Tuning a nanobody against a ribosomal L7/L12 domain

A methionine sits amid isoleucines and charged side chains on a mostly helical face of the target, a ribosomal protein L7/L12 C-terminal domain-containing protein from a Solirubrobacterales bacterium. All structures and binding effects here were inferred by computation, and none was measured.

Target sequence: MSIDPEYVVRIAKLEQKVSELYKHLGIEEPSGNEALSPEVMALLQQNNTIEAIKVHREQTGLDMTAAKAAIDEYLSNGG

Starting nanobody: QVQLVESGGGLVQSGDSLRLSCTASGRTISDAAMGWYRQAPGKRRELVADIYPDGDTFYADSVKGRFTISRDNTKDTVYLQMNSLKPEDTAVYYCNALFKEDFKSYWGKGTQVTVSS

Backbone model:
Amino acid sequence: MSIDPEYVVRIAKLEQKVSELYKHLGIEEPSGNEALSPEVMALLQQNNTIEAIKVHREQTGLDMTAAKAAIDEYLSNGG
Amino acid sequence: QVQLVESGGGLVQSGDSLRLSCTASGRTISDAAMGWYRQAPGKRRELVADIYPDGDTFYADSVKGRFTISRDNTKDTVYLQMNSLKPEDTAVYYCNALFKEDFKSYWGKGTQVTVSS
């Protein structure tokens, strides 16, 4: 399914507005990594990083590299 | 320094089998997640299969039942057994390793697999 170019522009505008709302509220914007489950976060606290990757990809359908990117984002934000 | 070297690619006919190998040097893979990705011309790189230190595996839907990922930690090598190959499987296949020690991902240079009809 190809996406209509008008929807591409609309998605970008919506993402920008969401980002602005988070900044206005003074809270960190959720990225892919802010959807981390309590199970994944507990594994990260235990320094069980590879298992955290595996569980996150099982829960989200992401591949390993996308799951790692989400976890990197979480960790870089003070996670 | 960590290096991943893929081998086993080549030109085969539809329905043939091929086995890819990826050997890591500079570090053991026993606690690493290992994976195979592929990229066909004009397409995005996509996951084929990955395998975790506990032996759990995941496969892309397009290869389930035909491909098998496995690992031999004593040789620091991960394998991809590719059966019932189709022209759609034509791509450069890349090995990926995610090591616990530094939580960094490493990539091989890739090996070409071409499946003719």

Residues are numbered sequentially, without an antibody scheme. At the outset, the nanobody's CDR2 faced target Lys54 and Arg57, CDR3 lay over target Ile50, Ile53, Met64 and Lys68, and the framework met target Asp63 and Thr65. Every change was made in the nanobody, on the parent sequence, meaning the best design up to that point.

Mutant 1 combined F58Y, L98I and K100D. Phe58 had rested on target Arg57, Leu98 on target Ile50, Ile53, Met64 and Lys68, and Lys100 on Ile50. Predicted binding improved, and this mutant became the parent sequence. Ile98 and Asp100 kept the same partners, while Tyr58 added packing on target Lys54 and Glu58 and a hydrogen bond to that glutamate. Framework Tyr37 also gained a hydrogen bond to target Thr65. The new hydroxyl plausibly helped, though no change was tested alone.

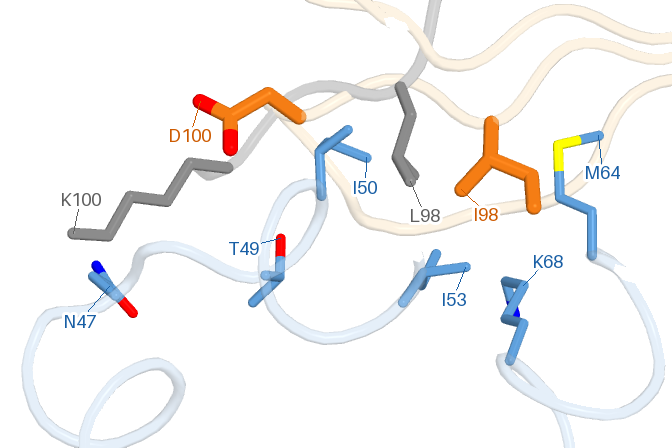
L98I and K100D near target Ile50, Ile53, Met64 and Lys68, with old side chains gray, new ones orange and target residues blue. The close-ups each come from a single predicted structure, whose polar contacts are dashed; the description keeps to bonds found in a majority of the models.

Mutant 2 paired A33M with Y52Q. Ala33 had grazed target Ile50 and Met64, and Tyr52 had packed on target Lys54, Arg57 and Met64. Applied to the parent sequence, the pair was predicted to disfavor binding strongly. No reliable pose emerged, but glutamine may have lacked the broad surface needed against those long side chains.

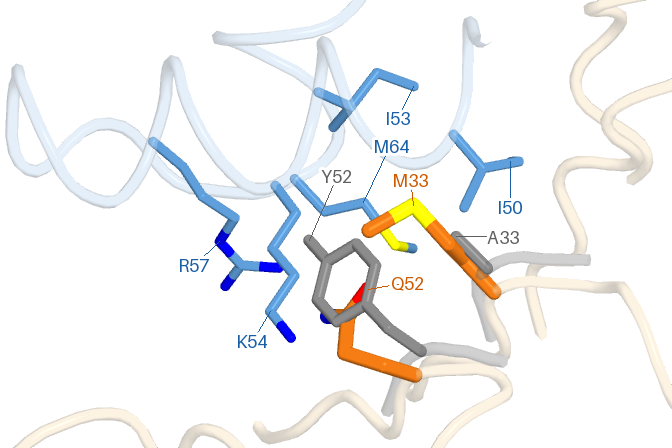
Y52Q and A33M beside target Ile50, Lys54, Arg57 and Met64.

Mutant 3 carried A33Y, Y58S and F99I. Ala33 and Phe99 had only brushed the target, whereas Tyr58 had engaged target Lys54, Arg57 and Glu58. Swapped into the parent sequence, these changes impaired modelled binding. Tyr33 packed on target Ile50 and Met64 and Ile99 stayed marginal, but Ser58 made no lasting contact and nanobody Tyr37 lost target Thr65. Those losses probably outweighed the gains.

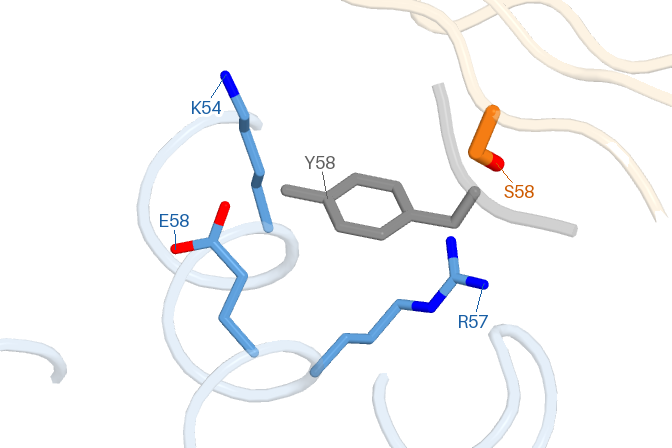
Y58S beside target Lys54, Arg57 and Glu58.

Mutant 4 introduced Y58W, I98L and F103Y. Tyr58 had hydrogen-bonded to target Glu58, Ile98 had covered the patch around target Met64, and Phe103 had packed on target Thr49, Ile53, Lys68 and Ile71. It seemed that predicted affinity was left far lower. Without a dependable pose, the cause stayed unclear.

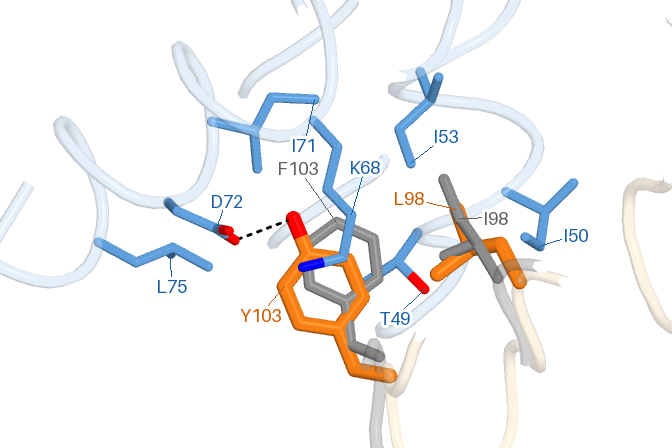
F103Y and I98L near target Ile50, Ile53, Lys68 and Ile71.

Mutant 5 joined D56E and K104F. Asp56 had formed a salt bridge with target Lys54 near the like charge of target Glu58, and Lys104 had skimmed target Lys68. Computed binding weakened sharply, and the complex could not be modelled confidently. Glutamate preserved the charge, so either its extra length or the new phenylalanine may have been responsible.

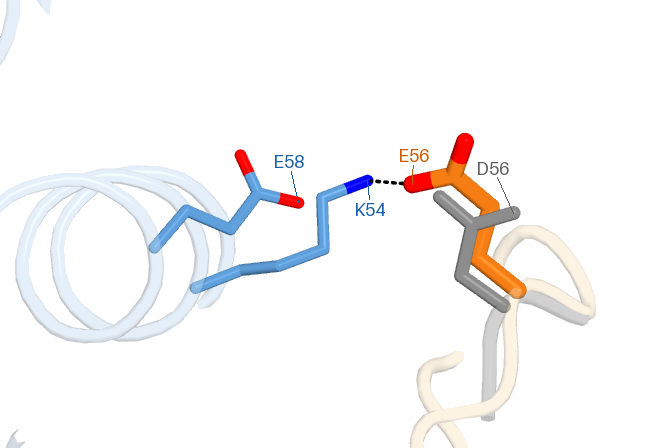
D56E with target Lys54 and Glu58.

Mutant 6 made D50V and D56V. These aspartates had formed salt bridges with target Arg57 and Lys54, respectively. The changes were predicted to disfavor binding heavily. No trustworthy pose was found, plausibly because valine could offer neither basic residue a countercharge.

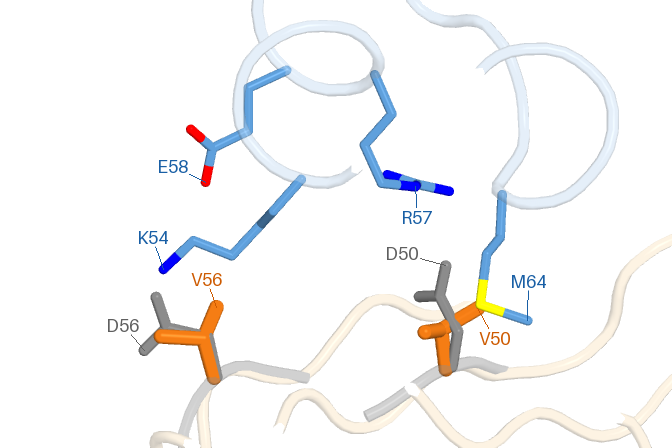
D50V and D56V laid onto the parent pose, near target Lys54 and Arg57.

Mutant 7 combined F103V and S105E. Phe103 had reached target Ile53 and Ile71, and both old residues had touched target Lys68. Swapped in, the pair greatly impaired predicted binding. Glu105 hydrogen-bonded to target Thr65, and Val103 kept a backbone hydrogen bond to Lys68 but packed only on target Thr49. The added polar contact apparently could not replace the ring's nonpolar packing.

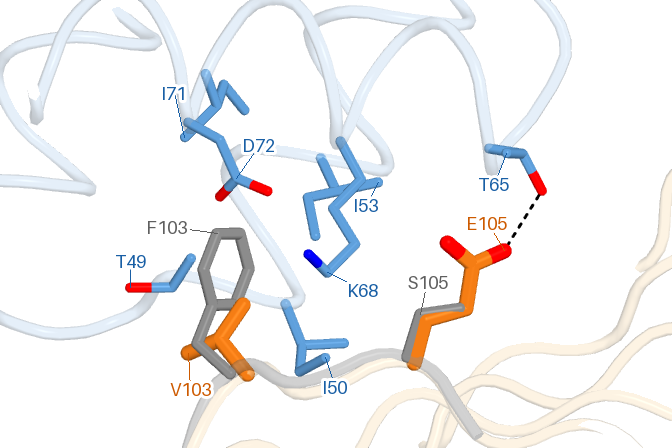
F103V and S105E near target Thr49, Ile53, Thr65, Lys68 and Ile71.

Mutant 8 carried G35W, D50K and F103R. Gly35 had grazed target Met64, Asp50 had paired with target Arg57, and Phe103 had lain against target Lys68. Modelled affinity appeared much lower, with no credible pose. Positive charges beside Arg57 and Lys68 may have been repelled, and tryptophan may have crowded the interface.

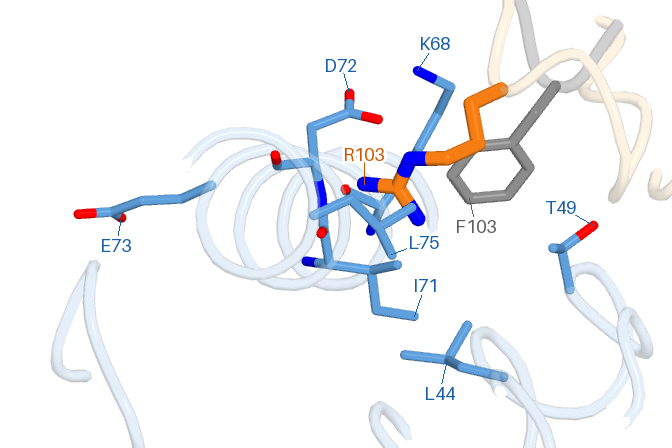
F103R laid onto the parent pose, near target Thr49, Lys68, Ile71 and Asp72.

Mutant 9 paired Y58M with K104E. Tyr58 had packed on target Lys54, Arg57 and Glu58, and Lys104 had lightly touched target Lys68. Predicted binding weakened relative to the parent sequence. Met58 kept that packing without the hydrogen bond, Glu104 stayed marginal, and nanobody Tyr52 lost target Arg57 and Met64. This suggested that tyrosine at 58 supplied more than bulk.

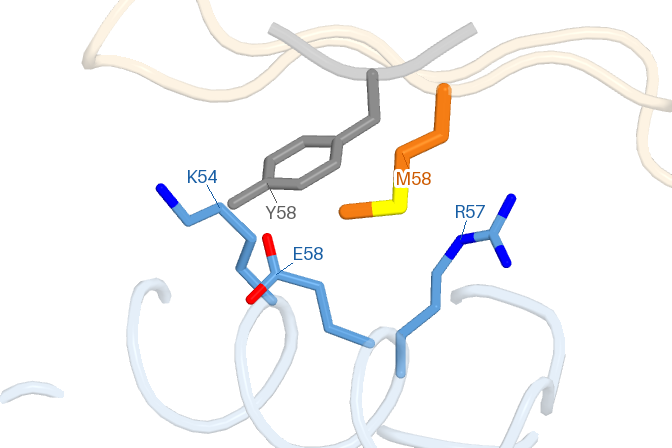
Y58M against target Lys54, Arg57 and Glu58.

Mutant 10 introduced Y52N, D54Y and F103Y. Tyr52 had packed on target Arg57 and Met64, Asp54 had made a salt bridge with target Lys54 near target Glu51, and Phe103 had reached target Ile71. Together they were computed to disfavor binding strongly. No firm pose resulted, though losing both a ring and a salt bridge from CDR2 was a plausible cause.

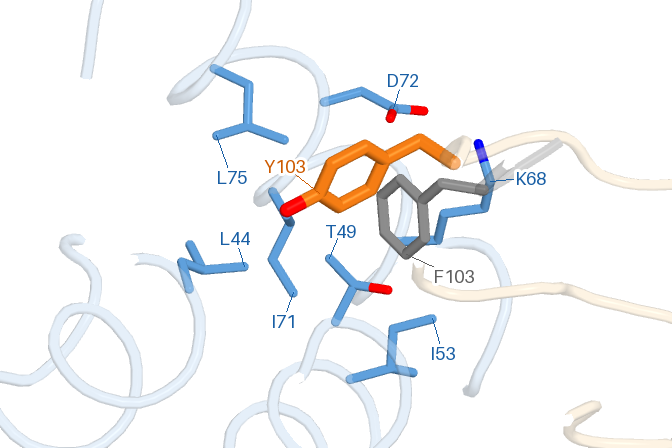
F103Y laid onto the parent pose, near target Thr49, Ile53, Lys68 and Ile71.

Mutant 11 brought together Y52N, N96E and D100Q. Tyr52 and Asn96 had both packed on target Met64, and Asp100 on target Ile50. Swapped into the parent sequence, they severely impaired predicted binding. Gln100 hydrogen-bonded to the backbone of target Asn47, Thr49 and Ile50, but Asn52 and Glu96 made only glancing contact, and nanobody Tyr58 lost its hydrogen bond. New bonds at the edge seemingly could not offset looser central packing.

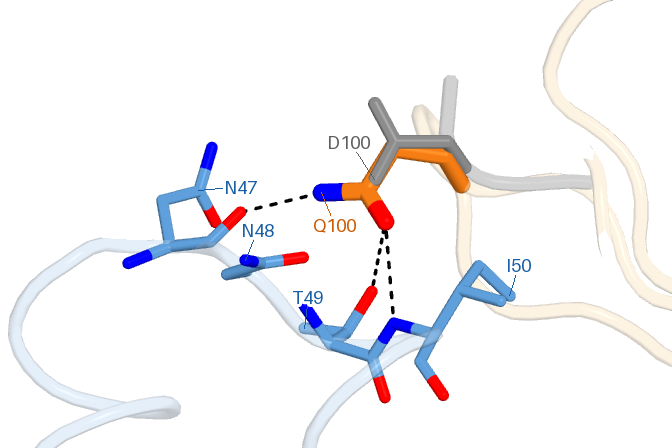
D100Q beside target Asn47, Thr49 and Ile50.

Mutant 12 made D31L and T57A. Asp31 had brushed target Ile50, and Thr57 had no persistent contact. It seemed that predicted affinity was left higher, and this mutant became the parent sequence. Neither new residue gained a partner, although nanobody Tyr52 now reached target Ile53 and Asp100 eased off Ile50. The contacts did not clearly explain the gain.

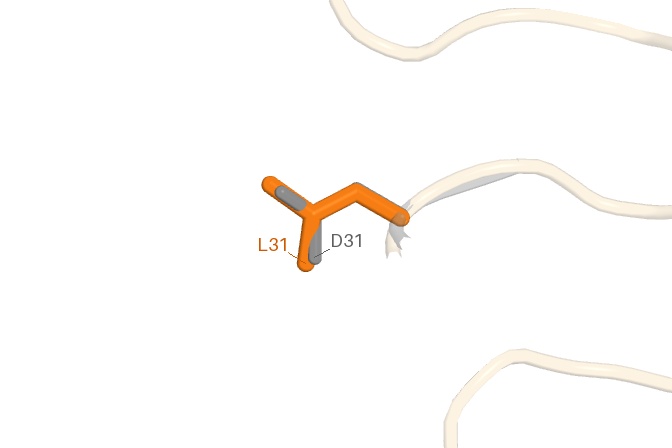
D31L with the old nanobody laid onto the new pose, and no target residue near enough to draw.

Mutant 13 combined L31D and Y58N. Leu31 had skimmed target Ile50, and Tyr58 had spanned target Lys54, Arg57 and Glu58. Computed binding weakened greatly. Asp31 remained peripheral, Asn58 packed only on Arg57, and nanobody Tyr52 lost target Ile53. Asparagine was probably too short to replace tyrosine, though the reversal at 31 may also have contributed.

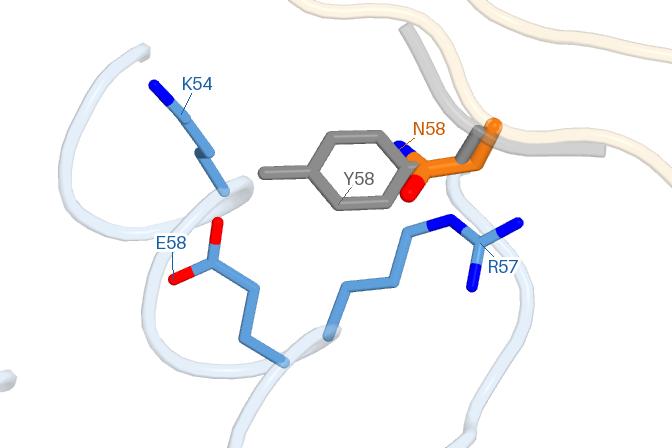
Y58N near target Lys54, Arg57 and Glu58.

Mutant 14 paired G35P with D56S. Gly35 had lain just within reach of target Met64, and Asp56 had paired with target Lys54. Applied to the parent sequence, they were predicted to disfavor binding strongly. Pro35 packed on Met64, but the salt bridge vanished, and nanobody Tyr37 lost target Asp63 and its bond to the Thr65 backbone. Both the missing charge and a proline-distorted strand could have mattered.

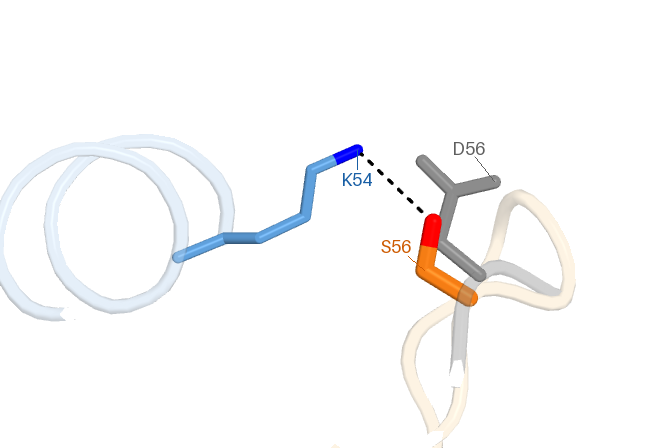
D56S beside target Lys54.

Mutant 15 carried D100N, F103M and K104E. Asp100 had grazed target Thr49 and Ile50, Phe103 had packed on those and on target Ile53, Lys68 and Ile71, and Lys104 had brushed Lys68. Swapped in, the changes impaired modelled binding. Asn100 gained hydrogen bonds to the target backbone and Glu104 stayed marginal, while Met103 packed only on target Asp72. Leaving the isoleucines was the likely cost.

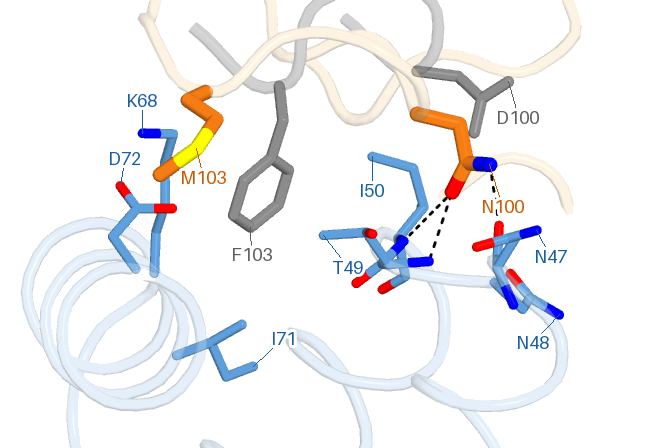
F103M and D100N near target Asn47, Thr49, Ile50, Lys68 and Asp72.

Mutant 16 joined F99I and F103S. Phe99 had just touched target Ile50, and Phe103 had spanned the surface from target Thr49 to Ile71. Predicted affinity appeared far lower. Ile99 made no stable contact, and Ser103 retained only the backbone hydrogen bond to target Lys68. That bond survived different side chains, so the lost ring packing probably mattered most.

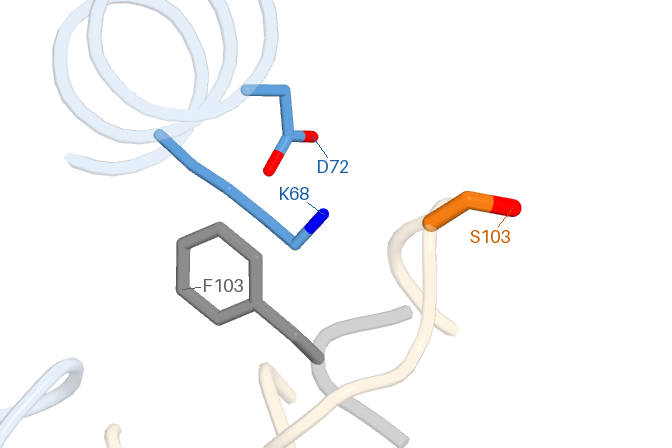
F103S near target Lys68 and Asp72, with the old nanobody laid onto the new pose.

Mutant 17 introduced A33I, Y58K and F103Q. Ala33 had skimmed target Ile50 and Met64, Tyr58 had lain on target Lys54 and Arg57, and Phe103 on the target's isoleucines. Computed binding weakened drastically, and no convincing pose emerged. Two rings were gone, and the new lysine may have been repelled by the target's basic residues.

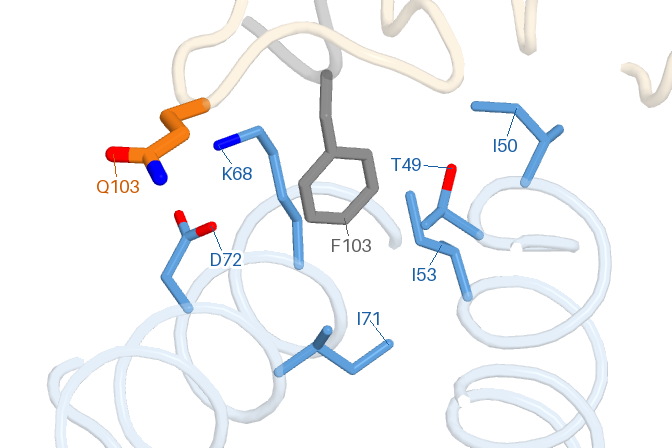
F103Q laid onto the parent pose, near target Ile50, Ile53, Lys68 and Ile71.

Mutant 18 combined I98L, F103Y and S105P. Ile98 and Phe103 had shared target Ile50, Ile53 and Lys68, and Ser105 had also touched Lys68. The set was predicted to disfavor binding heavily. Leu98 lost both isoleucines, Tyr103 kept only its backbone hydrogen bond, and Pro105 packed on target Thr65 instead. Proline may have reshaped CDR3.

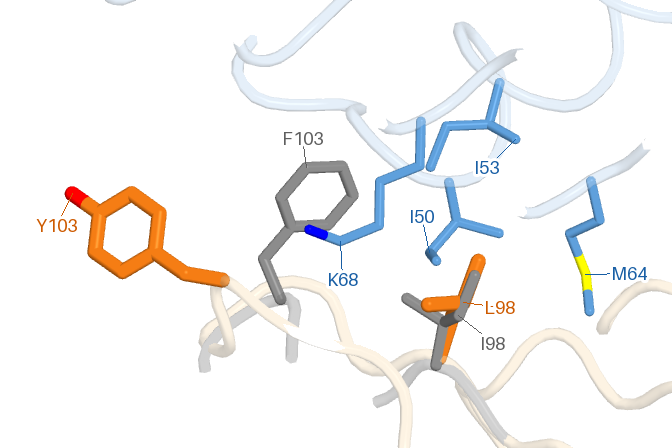
F103Y and I98L near target Ile50, Ile53, Met64 and Lys68, with the old nanobody laid onto the new pose.

Mutant 19 carried Y52F, I98L and F103Y. Tyr52 had packed on target Ile53, Lys54, Arg57 and Met64, Ile98 had also covered Ile53 and Met64, and Phe103 had reached target Ile71. Swapped into the parent sequence, the changes impaired predicted binding. Phe52 kept its partners and added target Ile50, but Leu98 lost Ile53 and Met64. Tyr103 hydrogen-bonded to target Asp72 while leaving Ile50 and Ile71. Poorer CDR3 packing was the likelier cause.

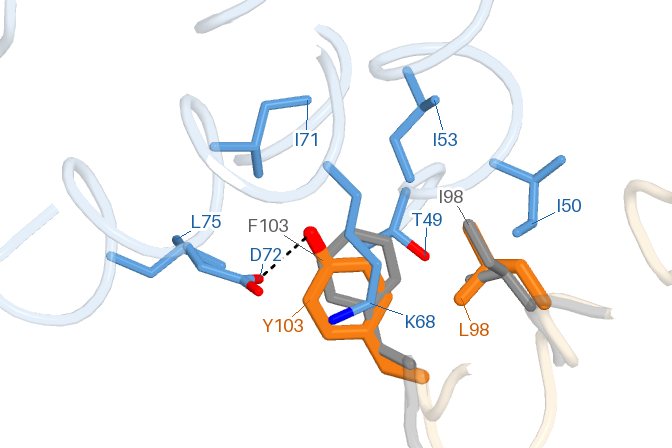
F103Y and I98L near target Ile50, Ile53, Lys68, Ile71 and Asp72.

The best design overall was mutant 12, carrying D31L, T57A, F58Y, L98I and K100D. It was predicted to bind far better than the starting nanobody, with moderate confidence in the interface.

Final nanobody: QVQLVESGGGLVQSGDSLRLSCTASGRTISLAAMGWYRQAPGKRRELVADIYPDGDAYYADSVKGRFTISRDNTKDTVYLQMNSLKPEDTAVYYCNAIFDEDFKSYWGKGTQVTVSS

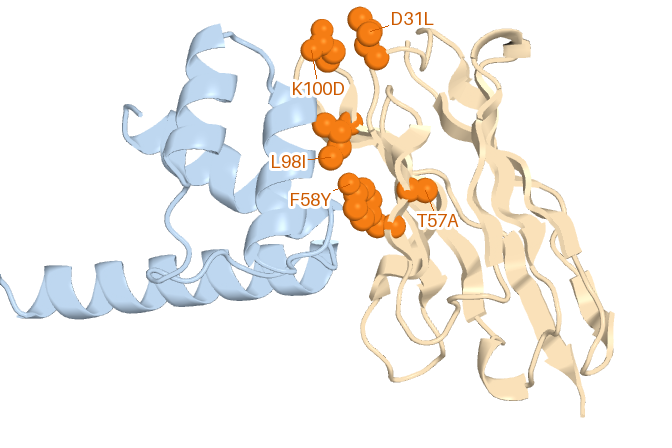
The final complex, with the target pale blue, the nanobody pale orange and the changed side chains as orange spheres.

Because changes always came in groups, preferences at single positions remained inferences. The predictions favored nonpolar packing from nanobody Ile98 and Phe103 across target Ile50, Ile53, Met64 and Ile71 and along Lys68. In CDR2, they favored an aromatic ring at 52, a tyrosine at 58 bonding to target Glu58, and aspartates at 50, 54 and 56 facing target Arg57 and Lys54. Framework Tyr37 completed the interface at target Asp63 and Thr65. The predictions argued against shrinking those rings, replacing Phe103 even with tyrosine, removing the aspartates, placing positive charge beside the target's basic residues, or trading central packing for hydrogen bonds at the rim.